# Reading a minibinder interface on a MaoC-like protein

The target is a MaoC-like domain-containing protein from Hyphomicrobiales, possibly just one domain of it: MSKRAYATGDVLFETTLLPTGRARVAQFSQATEDPNPIHVDDAFAARAGFKTVLQQGPMTTAQFARLLSDVVGAPALRVLDVTFTAPVYPEDSLTLRAEVTATSPRLACALSARKSDGTETARGIAELEVG

The starting design is a 75-residue minibinder: QFRERRLRMRREDGKLIVTATDLETGISLTVIAEDEDSKEDLIDALGRLEYAIATGKPTSENTEDFKDWFKEELF

Co-folded model of the target and the binder:
Amino acid sequence: MSKRAYATGDVLFETTLLPTGRARVAQFSQATEDPNPIHVDDAFAARAGFKTVLQQGPMTTAQFARLLSDVVGAPALRVLDVTFTAPVYPEDSLTLRAEVTATSPRLACALSARKSDGTETARGIAELEVG
Amino acid sequence: QFRERRLRMRREDGKLIVTATDLETGISLTVIAEDEDSKEDLIDALGRLEYAIATGKPTSENTEDFKDWFKEELF
């Protein structure tokens, strides 16, 4: 019985997430003891040039990990490397996508997160040990 | 105004190695954690590194609230 075959260009997932919401953004800051007011204080965020508080980048990283694990299994994830390129607001609905870029020596994929208007908020790579 | 940051995680020899980088300054912080549960290790590493980058301080010992939040809300 052959292992599951992957090919360059395969889309492992393309998933639109519900907005995180201010409550969960605040919970994340509290849980991480993050003193940065930009995640919980609209006036501070406005002075920094943003329309509202910002969502934390690692929340997007966690969603990539979850979606990859759903497709290939959690033990398979060997590398997850994400760069955050634009602000995410709690009301934003992000589309997360993974596309296979190599099948050897490991399964590798390119990652992206985009707002509904097409703005990229994160990009990255993952490497997976499958089979 | 928006500072691009990179978060790289890899598994090697039963360990989870997590590096966070501020791309404007090039400052990086690396945490190495034992891999007993890949979800819990990932959550722990994210919380510790995000806190360290945001504050310039060592990782918080109070990462259990972060783990619980991730388990209940995202995983």
């Amino acid at each position: 019985m052959s292992k599951r075959a992957y090919a360059t260009g395969d889309v492992l997932f393309e998933t639109t997430l519900l907005p995180t919401g201010r409550a969960r953004v605040a919970q994340f800051s509290q849980a991480t003891e993050d003193p940065n007011p930009i995640h919980v204080d609209d006036a501070f965020a406005a002075r920094a040039g943003f329309k509202t508080v910002l969502q934390q980048g690692p929340m997007t990283t966690a969603q990539f990990a979850r979606l990859l694990s759903d497709v290939v299994g959690a033990p398979a994830l060997r590398v997850l490397d994400v760069t955050f390129t634009a602000p995410v607001y709690p009301e934003d609905s992000l589309t997360l996508r993974a596309e296979v870029t190599a099948t050897s020596p490991r399964l590798a994929c390119a990652l992206s997160a985009r707002k509904s208007d097409g703005t990229e908020t994160a990009r990255g790579i993952a490497e997976l040990e499958v089979g | 105004q928006f500072r691009e940051r990179r978060l790289r995680m890899r598994r090697e020899d039963g360990k989870l190695i997590v590096t966070a980088t501020d791309l404007e300054t090039g400052i990086s912080l690396t945490v190495i954690a034992e891999d007993e549960d890949s979800k819990e290790d990932l959550i722990d590493a994210l919380g510790r590194l995000e806190y360290a980058i945001a504050t310039g301080k060592p990782t918080s010992e109070n990462t259990e609230d972060f783990k619980d939040w991730f388990k209940e809300e995202l995983f």

The binder's first strand pairs with the target strand running from R78 to F84. Its two helices lie against target helices bearing F28, T32, P58 and T61, and against the neighboring E33–P35 loop. All structures and binding effects here are a model's predictions, presumably sensible but not measured.

Every edit is to the binder, and each variant is compared with the working design, the best one so far.

## The strand edge and its surroundings

What do R5L and E50K do together? Binder R5 makes a backbone hydrogen bond with target F84, while E50, in the first helix, rests on target P58.

The pair is computed to be favorable, and both edits enter the working design. L5 keeps the backbone bond. K50 now lies against target F28, Q56 and P58, forms a salt bridge with D34 and hydrogen-bonds to H39. A positive charge plausibly suits this acidic neighborhood, although neither edit is tested alone.

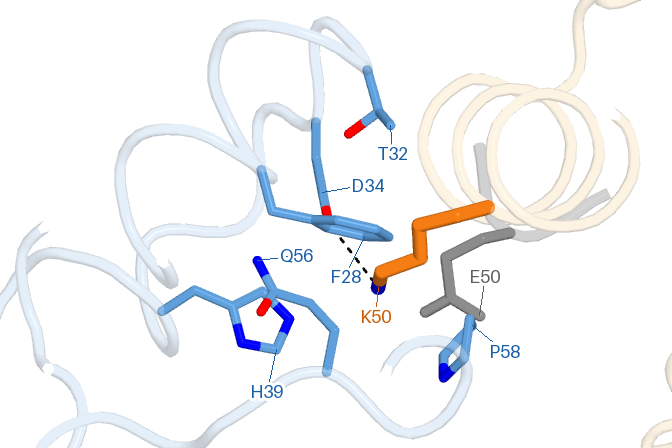
E50K, with the old side chain gray, the new one orange, and target residues including F28, D34, H39 and P58 blue. In every panel, a dashed line is a polar contact in that particular model; some don't hold up in repeat predictions, and the text doesn't count them.

How does F2A fare alongside D37H? Both sit in binder loops. F2 nestles among target F50 and F84 through P87, and D37 touches target P75 and pairs with R78.

This variant is predicted to destabilize the complex greatly. A2 reaches only target F50, and H37 keeps P75 without the salt bridge. Losing the broad aromatic contact is a likely cause, but the two effects cannot be separated.

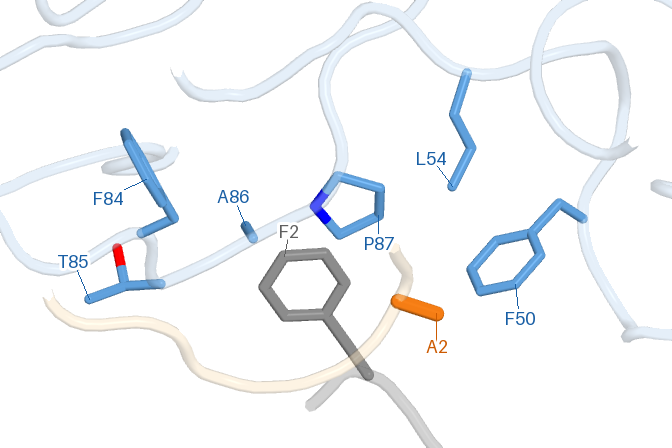
F2A beside target F50, F84, T85, A86 and P87.

What follows from L7Q with T63R? Binder L7 lies on target P58 and F84 and pairs its backbone with V82. T63, in the second helix, has no lasting target contact.

The combination is computed to be roughly neutral and is not kept. Q7 preserves those contacts and adds a hydrogen bond to target T61, which may offset the cost of burying a polar group. R63 finds no steady partner.

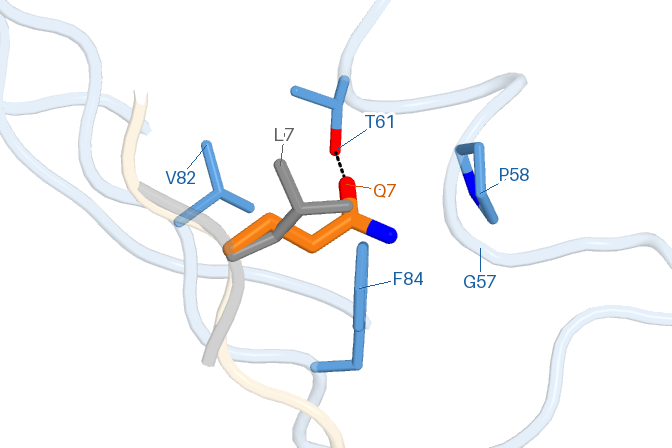
L7Q among target P58, T61, V82 and F84.

## The binder's helices

What is the effect of K39L? Binder K39, in the first helix, touches target S69 and forms a salt bridge with D70.

The edit is computed to be unfavorable. L39 only grazes target A65 and R66, and binder D37 loses its contacts with target P75 and R78. In this setting, leucine seems to gain too little packing to repay those losses.

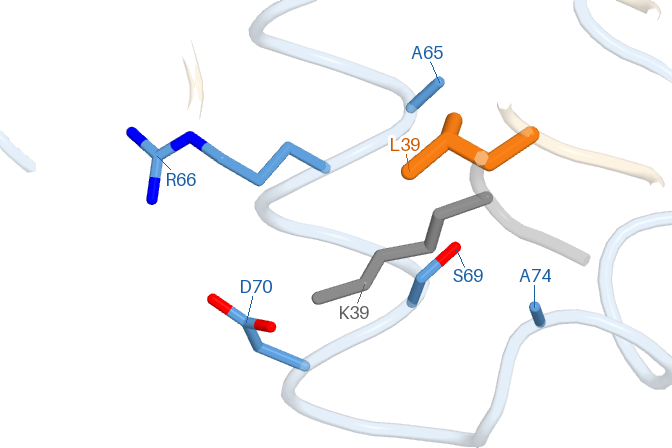
K39L near target A65, R66, S69 and D70.

Further along that helix, binder G47 scarcely meets target T32. What does G47K do?

Predicted stability is about unchanged, so the glycine stays. K47 lies against target T32 and E33 and forms a salt bridge with the latter. Meanwhile, binder D37 and K39 lose contacts, perhaps cancelling the gain.

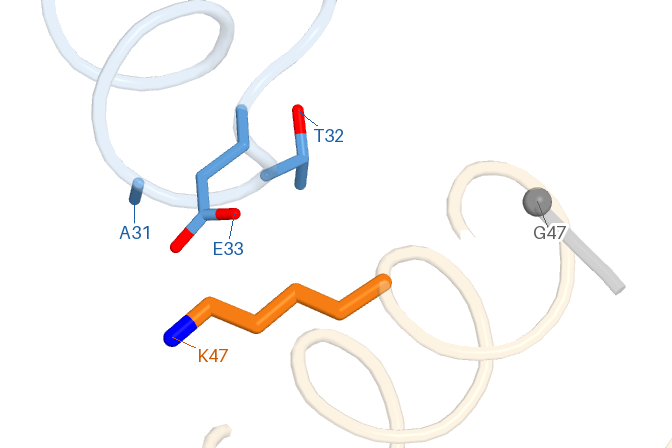
G47K near target A31, T32 and E33, with the old binder laid onto the new pose.

Binder A54, also in the first helix, sits against target D34. How does A54R fare?

It is predicted to destabilize the complex. Despite the opposite charges, R54 makes no salt bridge and merely brushes target D34 and N36. The position probably suits a compact side chain better than a long one.

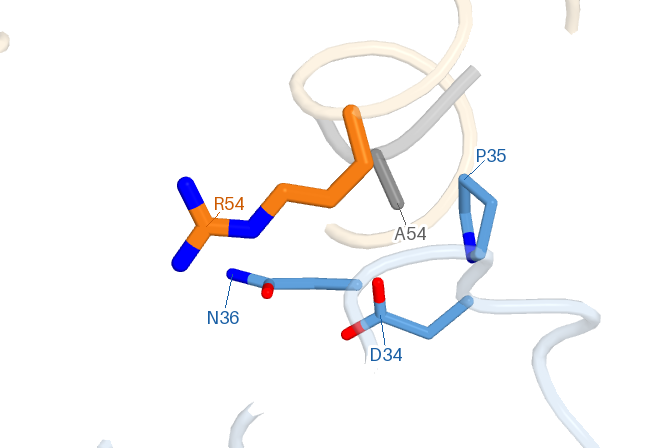
A54R beside target D34, P35 and N36.

What happens with F70I, where the binder's second helix sets a phenylalanine against target F28?

The change is computed to be unfavorable. I70 has no lasting target contact, and binder L7 comes away from target P58. The shorter, branched side chain presumably cannot span the gap that the ring fills.

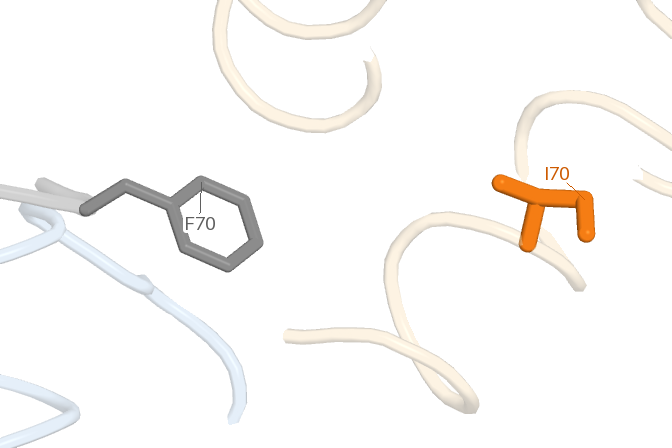
F70I, with the old binder laid onto the new pose and no target residue near enough to draw.

## The paired strands

What does R11N do? Binder R11 pairs its backbone with target R78, lies against that residue despite their like charges, and hydrogen-bonds to the backbone of target A74.

The edit is predicted to destabilize the complex. N11 retains only the backbone pairing. Arginine's reach and hydrogen bonding appear to be worth more than relief from charge repulsion.

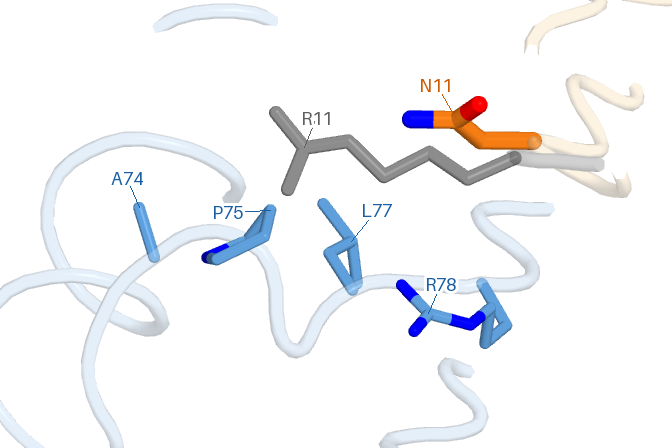
R11N near target A74, P75, L77 and R78.

How do L5V and M9S fare together? Binder L5 and M9 pair their backbones with target F84 and L80, respectively, and M9 also packs against L80.

This pair is computed to be unfavorable. V5 adds packing on target F84, while S9 exchanges its packing on L80 for another hydrogen bond to that residue's backbone. Losing methionine's nonpolar bulk may be the cost, though neither edit is isolated.

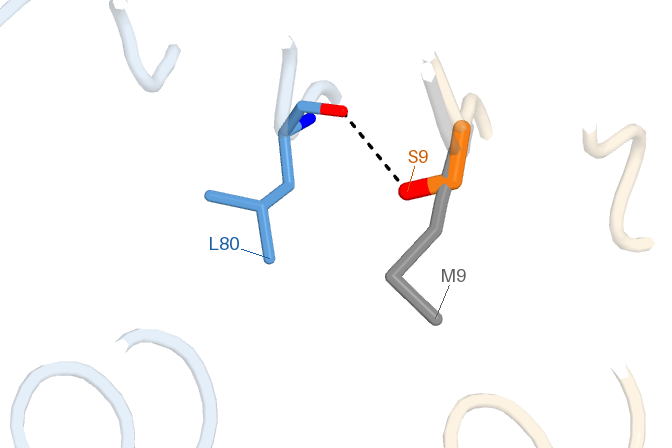
M9S beside target L80.

## The approach to the first helix

What comes of D37G, at the binder loop residue that touches target P75 and forms a salt bridge with R78?

It is predicted to stabilize the complex and joins the working design. G37 hardly touches target A74 and P75, while elsewhere binder N62 gains a hydrogen bond to target E33, and binder E73 gains one to target R24. The local contacts do not explain the gain, though glycine's flexibility might let the binder settle better.

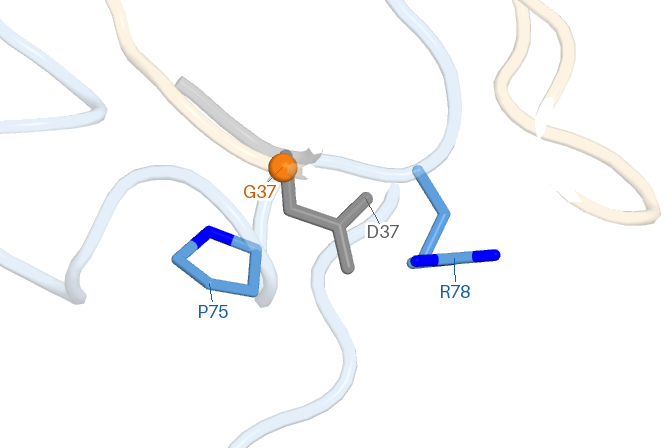
D37G near target P75 and R78.

With G37 in place, what does K39L do? Binder K39 again starts out touching target S69 and paired with D70.

This time the edit is computed to be favorable, and it is carried forward. L39 now packs against target A65 and R66, which it only grazed before. The nearby glycine may let leucine seat properly, so an edit's value can depend on its neighbors.

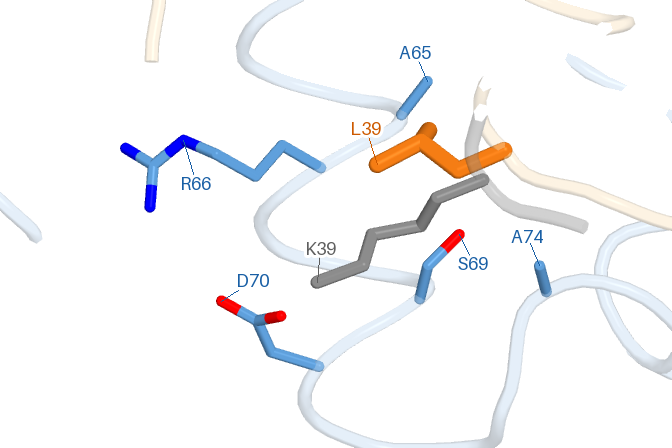
K39L in the G37 background, near target A65, R66, S69 and D70.

## The ends of the binder's first strand

Binder L5 meets target F84 through a backbone hydrogen bond. What is the effect of L5I?

The swap is computed to make little difference and is not adopted. I5 keeps the same bond, suggesting that the backbone does most of the work here.

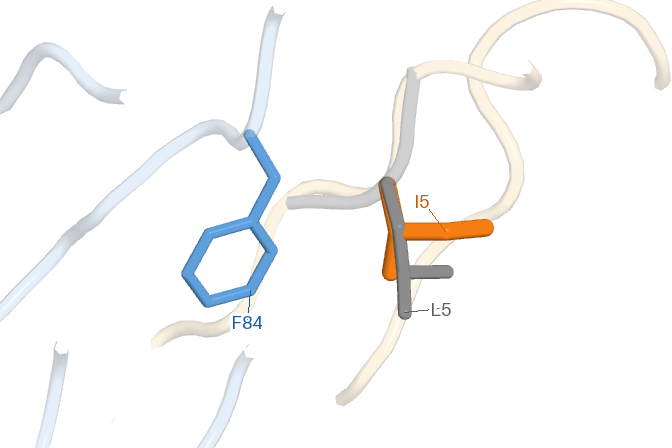
L5I beside target F84.

At the strand's other end, binder E12 only brushes target R78. What does E12P do?

It is predicted to destabilize the complex severely, and the binder can no longer be placed with confidence. Proline lacks a backbone NH and restricts backbone angles, so it may distort the strand right beside binder R11.

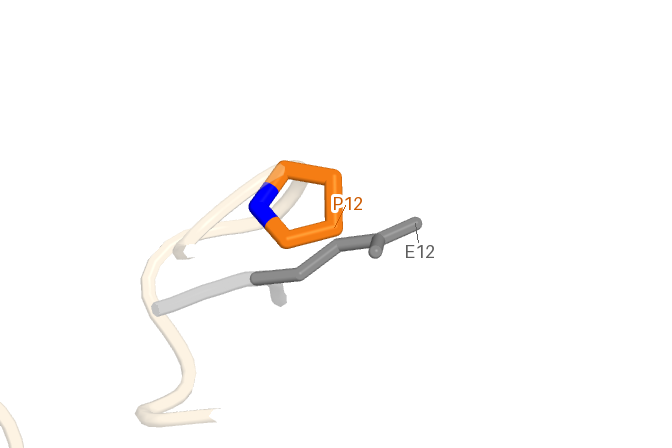
E12P, with no target residue near enough to draw.

How does E4I fare? Binder E4, in the loop before the strand, rests on target T85 and forms a salt bridge with R123.

The computed effect is about neutral, and E4 is retained. I4 loses both contacts and makes only glancing ones with target T83 and F84. The salt bridge apparently contributes little.

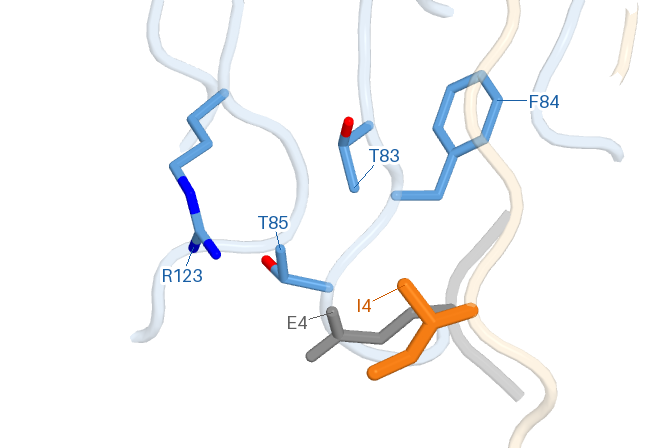
E4I near target T83, F84, T85 and R123.

What about R11K, at the binder residue that lies along target R78 and hydrogen-bonds to the backbone of A74?

It is computed to be strongly unfavorable. K11 keeps the backbone pairing and packing with target R78 but loses the other hydrogen bonds. Binder L7 also leaves target P58, and L39 leaves A65 and R66. As asparagine also falls short, arginine's guanidinium group seems to matter more than charge alone.

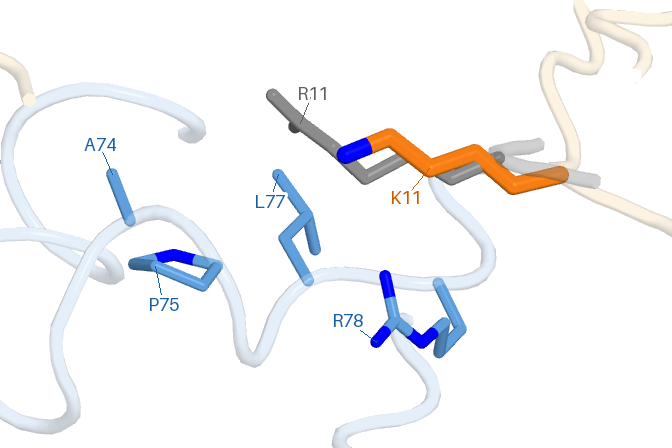
R11K near target A74, P75, L77 and R78.

## Around the target's E33

What do Y51R and E61P do together? Binder Y51, in the first helix, lies on target E33, while E61 sits in a loop without steady target contact.

The pair is predicted to leave stability much the same and is not kept. R51 packs against target T32 and E33 and hydrogen-bonds to the T32 backbone, while P61 stays clear of the target. One contact may simply be standing in for another.

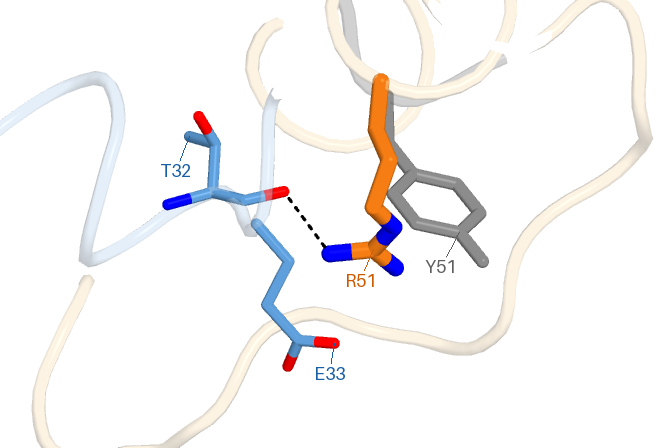
Y51R beside target T32 and E33.

## The whole interface

The best design carries R5L, E50K, D37G and K39L. It is predicted to form a far more stable complex than the starting design, with a confidently modelled interface.

Its sequence is: QFRELRLRMRREDGKLIVTATDLETGISLTVIAEDEGSLEDLIDALGRLKYAIATGKPTSENTEDFKDWFKEELF

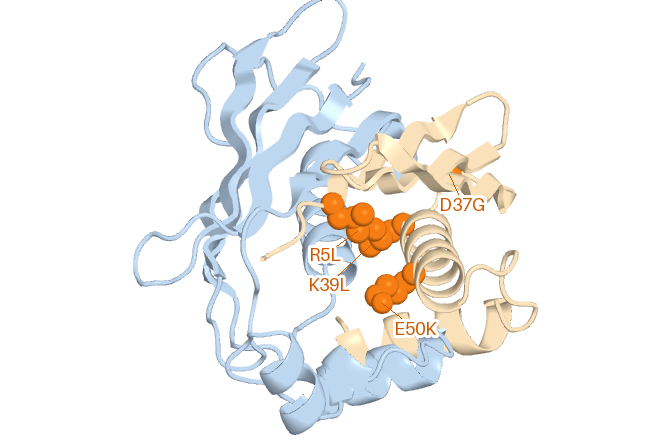
The final complex, with the target pale blue, the binder pale orange, and side chains that differ from the start as orange spheres.

The predictions favor an unbroken binder strand, with positions 5, 7, 9 and 11 paired to target F84, V82, L80 and R78, and arginine specifically at 11. They favor an aromatic ring at binder position 70, joining F66 and W69 around target F28. Less certainly, because the evidence comes from paired edits, they favor an aromatic ring at 2, nonpolar bulk at 9, and lysine at 50 facing target D34.

They also favor a small side chain at binder position 54, glycine at 37 and, given that glycine, leucine at 39 against target A65 and R66. Binder positions 4, 47 and 51 appear more tolerant. The predictions argue against proline at 12, replacing R11, trimming the nonpolar contacts, and assuming that an extra salt bridge will strengthen binding.